Biochemist: The target is an RES domain-containing protein from Shewanella: MKLYRIVSKQYVDSAWNGQGAAMYGGRWNSLGVPMVYTSPTLSLAILEVLVHLNSPRRFDNFVTLELELPESELMMLPQSELAEGWRYNEIMSRGLGDSFIESESAAGLMVPSFIVPLEHNVLVNPSNPVVIESVKNAVDLKYQIDPRLI

The starting minibinder is: SRIEELSRRFVAFLRARPGKQSEFQRSFREAIRTGSADGFARVLRALLREFAREEGVSERDAQALYRLYLDHLFAALQTFGYPAF

Predicted starting complex, target first:
Amino acid sequence: MKLYRIVSKQYVDSAWNGQGAAMYGGRWNSLGVPMVYTSPTLSLAILEVLVHLNSPRRFDNFVTLELELPESELMMLPQSELAEGWRYNEIMSRGLGDSFIESESAAGLMVPSFIVPLEHNVLVNPSNPVVIESVKNAVDLKYQIDPRLI
Amino acid sequence: SRIEELSRRFVAFLRARPGKQSEFQRSFREAIRTGSADGFARVLRALLREFAREEGVSERDAQALYRLYLDHLFAALQTFGYPAF
């Protein structure tokens, strides 16, 4: 399965190590837990970036990265793990993401997108041996976001 | 590396102190929302002073850690790439 991540150019060298998420925490990871956030489609990856723009100066500062993981190494978050109102409960979503990392049972976890809940994003464990190996073959797609989107 | 180990220790310090962790994460989110680092810089400096005092971390190492967090934040504020999820 191909997974997409859009990062600022200055973060390309650390795009796959999860340290940015660890330094501050995120929706699916507690402070101190390394995690890589990816989307299974480039369109969803673009939307996820656009909703967090403060100063969308500019598409010339992004790189669009692609990672391939075997589908057998991905798990789906069971719907039974999601309480009603999960989108408004970051303590619960962080707990689920932290448990995924601690379990070491899969390379990636498919979780609902917050902005497009009928679709999934993929949490990637940067410490998983399959991920470490696959990152060696990650590519820069050289894709530029269409300027009409901002 | 030594700075990465110090960052992990600082994270552990915050996680042991829910009120300080909350203040840290709230000030970060506010900096991202507003595009201004000033509030976060003040909170970060105060927390790193307490961390250094309680954990026996030198002023030089605390300053290096302060620069690490601010450099990462300033880069995010001036360009995209902070994780969107």

Structural biologist: Every structure and binding outcome here is a computed prediction, not a measurement.

Biochemist: In the first round, is the binder edit F80A predicted to strengthen or weaken binding?

Structural biologist: Neither; predicted binding stays about the same, so the start remains the working design. In a binder loop, F80 rests against target V49 and F62. Alanine keeps only the V49 contact, suggesting the ring adds little overall.

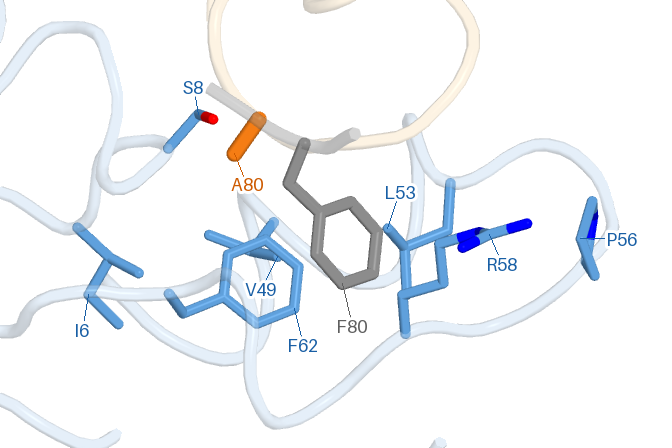
F80A is shown with the old side chain gray, the new one orange, and target residues, including V49 and F62, blue. Dashes in these pictures mark polar contacts in a single prediction; some don't hold up in repeat predictions, and the text doesn't count them.

Biochemist: Should Y69Q with A76V and F85V be considered a downgrade?

Structural biologist: Yes, a large predicted downgrade. Binder Y69, in helix 4, lies against target M23 and Y24, while the binder's terminal F85 meets target Y37, T38, E48 and N121. Binder A76 has no consistent partner. Losing both rings may be costly, but the variant cannot be placed reliably, and no single edit can be blamed.

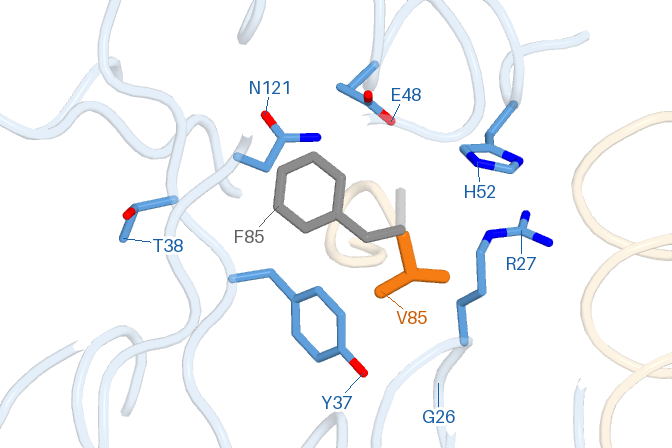
F85V is shown with target Y37, T38, E48 and N121.

Biochemist: Are F24K, T79S and A84S likely to reinforce the interaction?

Structural biologist: No, they likely undermine it severely. Binder F24, in helix 2, contacts target Y24 and L31, a hydrophobic patch that may suit charged lysine poorly. Binder T79 hydrogen-bonds to target S8 and touches N61, while binder A84 makes no lasting contact. The new pose is too uncertain to show what replaces these interactions.

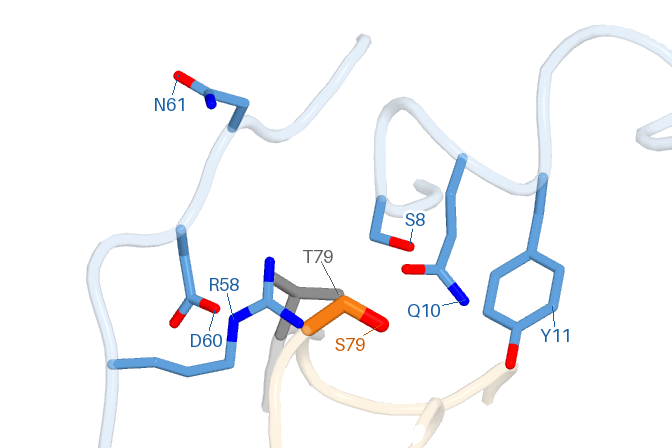
T79S is shown with target S8, Q10 and N61.

Biochemist: Does F80G strengthen or weaken predicted binding?

Structural biologist: It is predicted to strengthen it, and this becomes the working design. The ring's packing against target V49 and F62 gives way to faint contact with V49 and H52. Contacts don't explain the gain; since alanine was neutral, glycine's backbone freedom may help the loop settle.

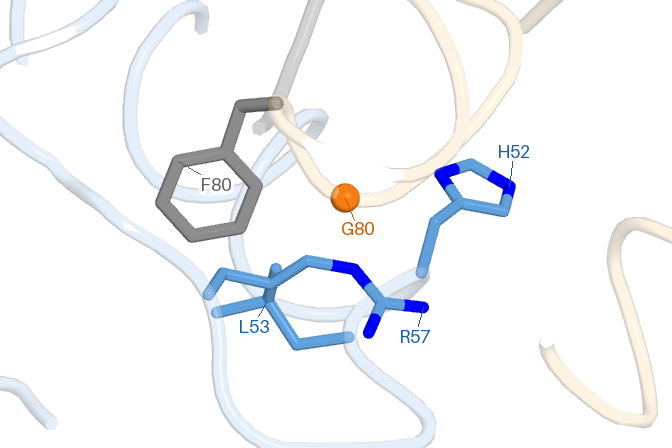
F80G is shown with target H52, L53 and R57, the old binder overlaid on the new pose.

Biochemist: Would A75G with Q78A be a downgrade from that design?

Structural biologist: Yes, a predicted downgrade. In helix 4, binder A75 sits against target Y11, whereas glycine only grazes S8, Q10 and Y11. Binder position 78 trades light contacts for a backbone hydrogen bond to target R57. Lost packing or glycine's tendency to loosen helices could outweigh that bond.

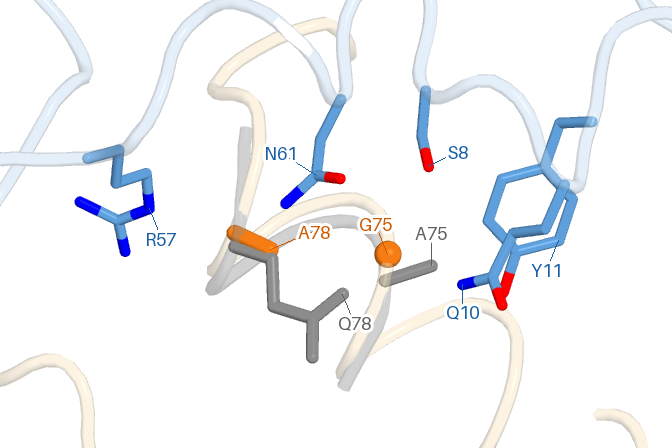
A75G and Q78A are shown with target Y11, R57 and N61.

Biochemist: Is the interaction likely to be reinforced by Y69F with F85V?

Structural biologist: No, likely undermined. Binder F69 preserves the packing against target M23 and Y24 and the backbone hydrogen bond to Y24. Binder V85 loses the ring's contacts and just brushes target R5. That points toward position 85, though the edits come together.

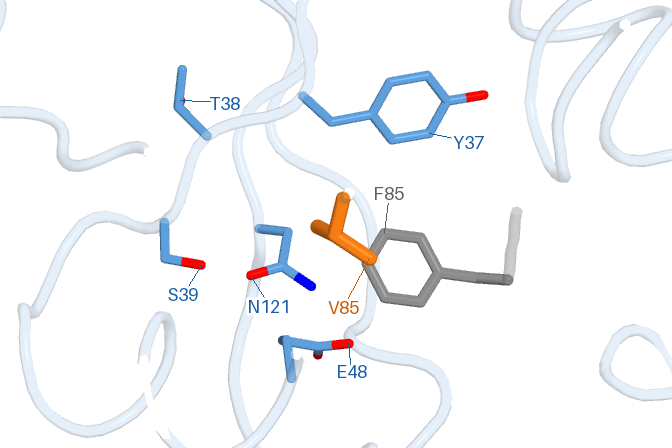
F85V is shown with target Y37, E48 and N121, the old binder overlaid on the new pose.

Biochemist: Which way does Y69L alone move predicted binding?

Structural biologist: It is predicted to weaken it. Leucine still reaches target M23 but loses both the packing and the backbone bond with Y24. Binder F40 also leaves target Y24, although binder H72 gains a hydrogen bond there. An aromatic ring seems to fit better than a branched chain.

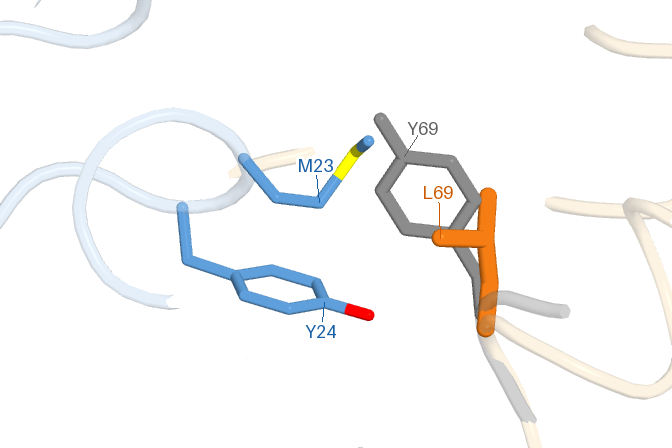
Y69L is shown with target M23 and Y24.

Biochemist: Should F85A count as a downgrade?

Structural biologist: Yes, it is predicted to be one. Where phenylalanine nestles among target Y37, T38, E48 and N121, alanine scarcely reaches Y37 and E48. In this pose, a methyl group is probably too small for the space.

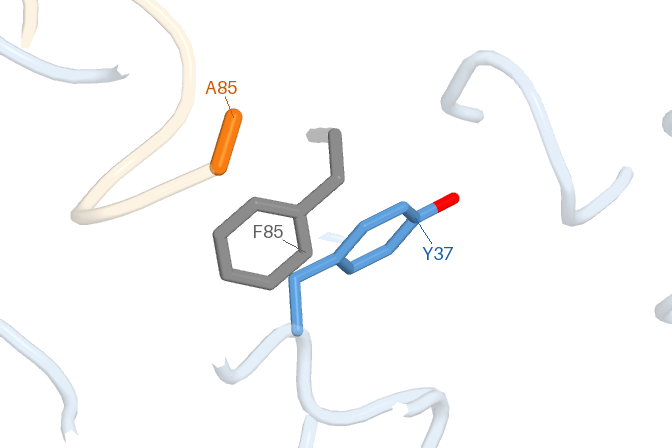
F85A is shown with target Y37, the old binder overlaid on the new pose.

Biochemist: Is Q21F likely to reinforce the interaction?

Structural biologist: No, it likely undermines it greatly. Binder Q21, in helix 2, leans on target L31, and with phenylalanine no dependable pose emerges. A hydrophobic ring beside leucine sounds reasonable, but it may be too bulky here.

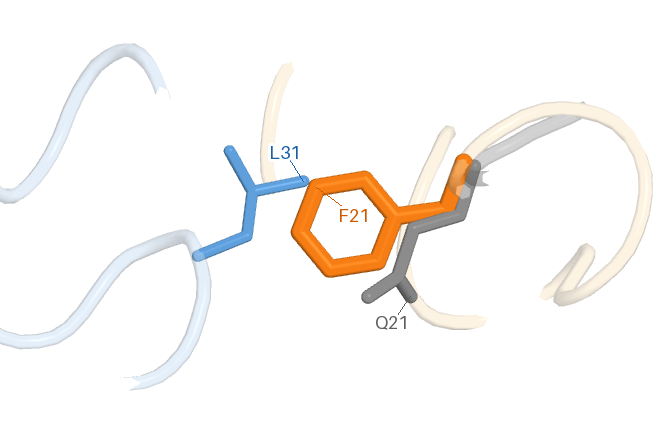
Q21F is shown with target L31, the variant overlaid on the earlier pose.

Biochemist: Are R29P and F85Q together predicted to strengthen or weaken binding?

Structural biologist: They are predicted to weaken it sharply. Binder R29 forms a salt bridge with target E90; proline loses it and may distort helix 2. Binder Q85 only skims the area around target Y37 and E48 where the ring sat. Either edit could contribute.

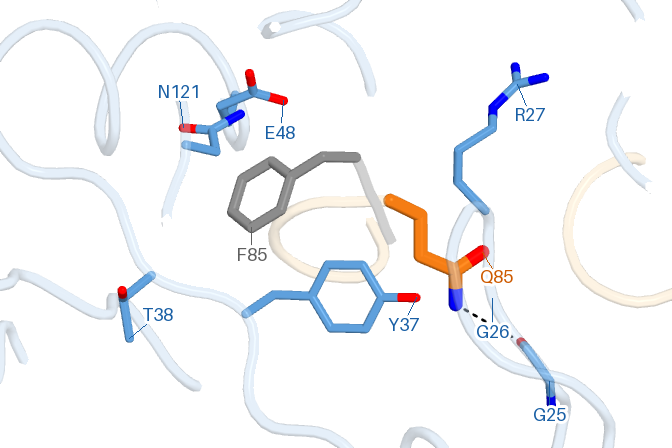
F85Q is shown with target R27, Y37 and E48.

Biochemist: Is the combination of S7L, I32V and F85Q a downgrade?

Structural biologist: No, a predicted upgrade, and all three enter the working design. Binder position 7, in helix 1, loses a faint touch on target M23. Position 32, in helix 2, goes from grazing target N54 to resting against H52, and binder Q85 only brushes target R5 and H52. The pose shifts: binder R15 gains a salt bridge with target D98, and binder Q21 a hydrogen bond to target S30. That may offset the lost ring, but no edit earns the credit alone.

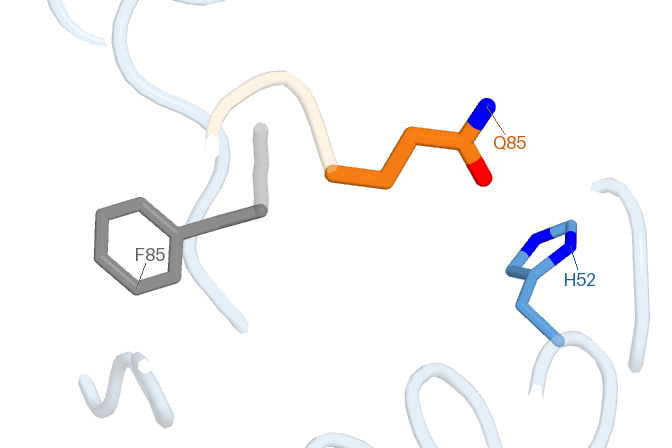
F85Q is shown with target H52, the old binder overlaid on the new pose.

Biochemist: Are P18K, F28V and T79A likely to reinforce this interface?

Structural biologist: No, they likely undermine it. Binder position 18 loses a backbone hydrogen bond to target R94, and position 79 loses its hydroxyl and its bond to target Q10. Binder V28 still meets target Y24, with a smaller side chain. The pose moves again, giving up the links to target D98 and S30.

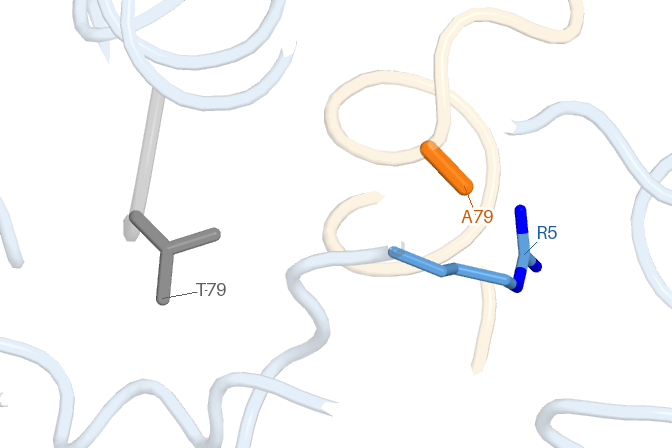
T79A is shown with target R5, the old binder overlaid on the new pose.

Biochemist: Should we expect stronger or weaker binding from Y69H?

Structural biologist: Weaker binding is predicted. Binder Y69 now hydrogen-bonds to the backbone of target M23, besides engaging M23 and Y24 as before. Histidine hardly reaches M23, and binder F40 loses target Y24. The smaller, more polar ring apparently cannot fill tyrosine's place.

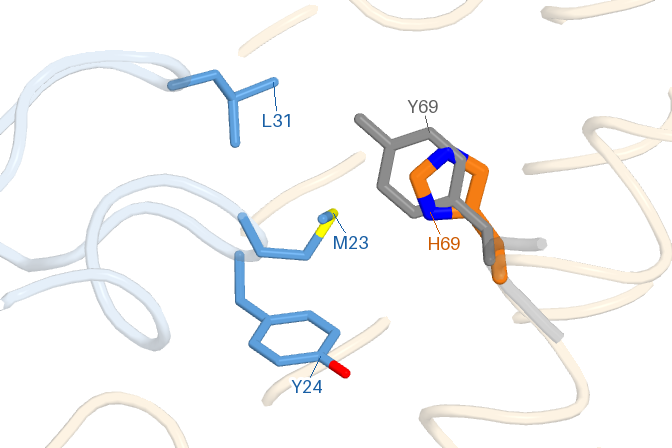
Y69H is shown with target M23, Y24 and L31.

Biochemist: Would F24H, Q25L and H72N amount to a downgrade?

Structural biologist: Yes, a large predicted one. Binder F24 contacts target Y24 and L31; binder Q25 hydrogen-bonds to the target backbone at G26, N29 and L31; and binder H72 touches target M23 and bonds to Y24. Disturbing them together leaves no trustworthy pose, so their separate costs are unknown.

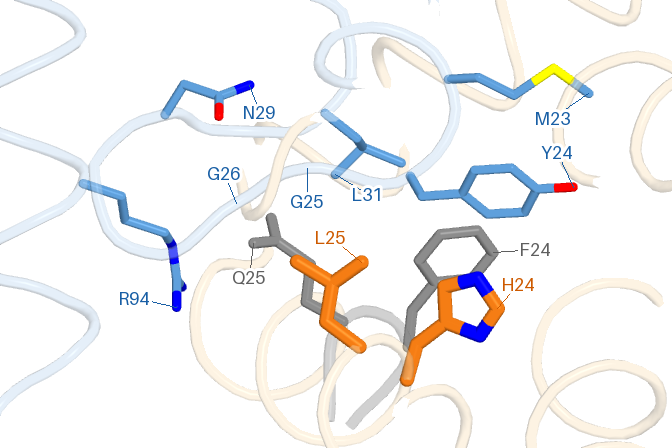
Q25L and F24H are shown with target Y24, G26, N29 and L31, the variant overlaid on the earlier pose.

Biochemist: Is the interaction likely to be reinforced by Q25M with L73F?

Structural biologist: No, likely left as is, and the working design stands. Methionine gives up glutamine's hydrogen bonds but keeps target G25 and reaches R94. Binder position 73 retains its backbone bond to target Y24. As the pose shifts, new packing against target M23, Q10 and Y11 may balance the lost polar contacts.

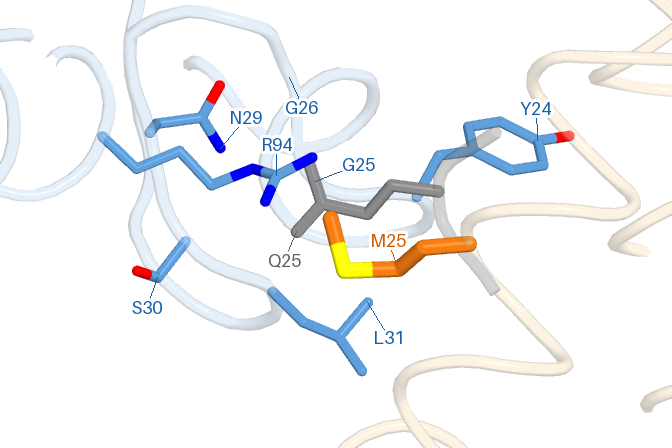
Q25M is shown with target G25, N29 and R94.

Biochemist: Is Q25M with P83H predicted to strengthen or weaken binding?

Structural biologist: The pair is predicted to strengthen it, and both are kept. Binder M25 again swaps hydrogen bonds for packing against target G25 and R94, while loop position 83 moves from target Y11 to A21 and Y24. The shifted pose loses the links to target D98 and S30 but adds backbone bonds from binder V32 to target N54 and binder D71 to target Y11. The previous round hints that histidine matters, though P83H never appears alone.

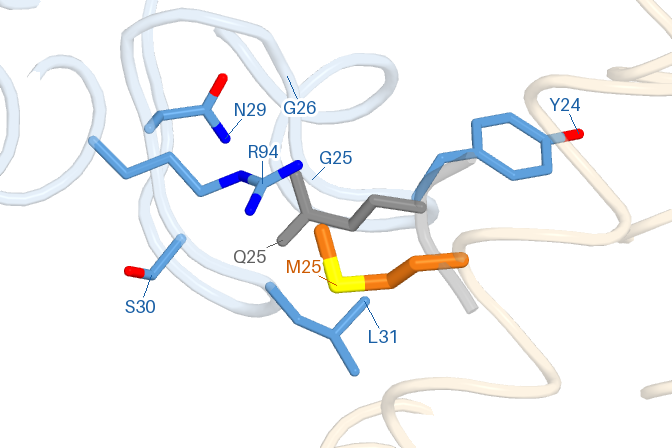
Q25M is shown with target Y24, G25 and R94.

Biochemist: Which design comes out best overall?

Structural biologist: That one, carrying S7L, Q25M, I32V, F80G, P83H and F85Q. It is predicted to bind far better than the start, with a confidently modelled interface.

Its sequence is: SRIEELLRRFVAFLRARPGKQSEFMRSFREAVRTGSADGFARVLRALLREFAREEGVSERDAQALYRLYLDHLFAALQTGGYHAQ

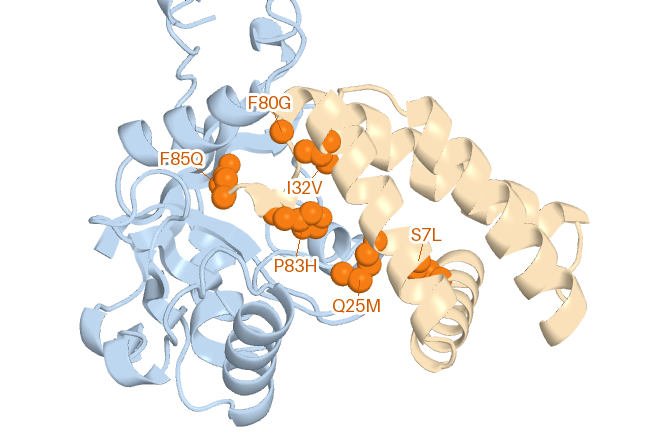
The final complex shows the target in pale blue and the binder in pale orange, with side chains that differ from the start as orange spheres.

Biochemist: What does this target want from a binder?

Structural biologist: The predictions favor aromatic and hydrophobic packing around target M23, Y24 and L31. Binder F24, F28, F40, Y69, H72 and H83 surround target Y24; binder L7 and L68 meet target M23; and binder V11, L14, R15 and Q21 cover target L31. Single edits support tyrosine at 69 over leucine or histidine, glutamine at 21 over phenylalanine, and glycine at 80. The best model also pairs positively charged binder R29 with target E90.

The predictions disfavor polar replacements at binder position 24, proline at 29 and glycine at 75, although that evidence comes from combined edits. Position 85 depends on context: phenylalanine beats alanine in the earlier pose, yet glutamine is accommodated alongside S7L and I32V, where the binder sits differently.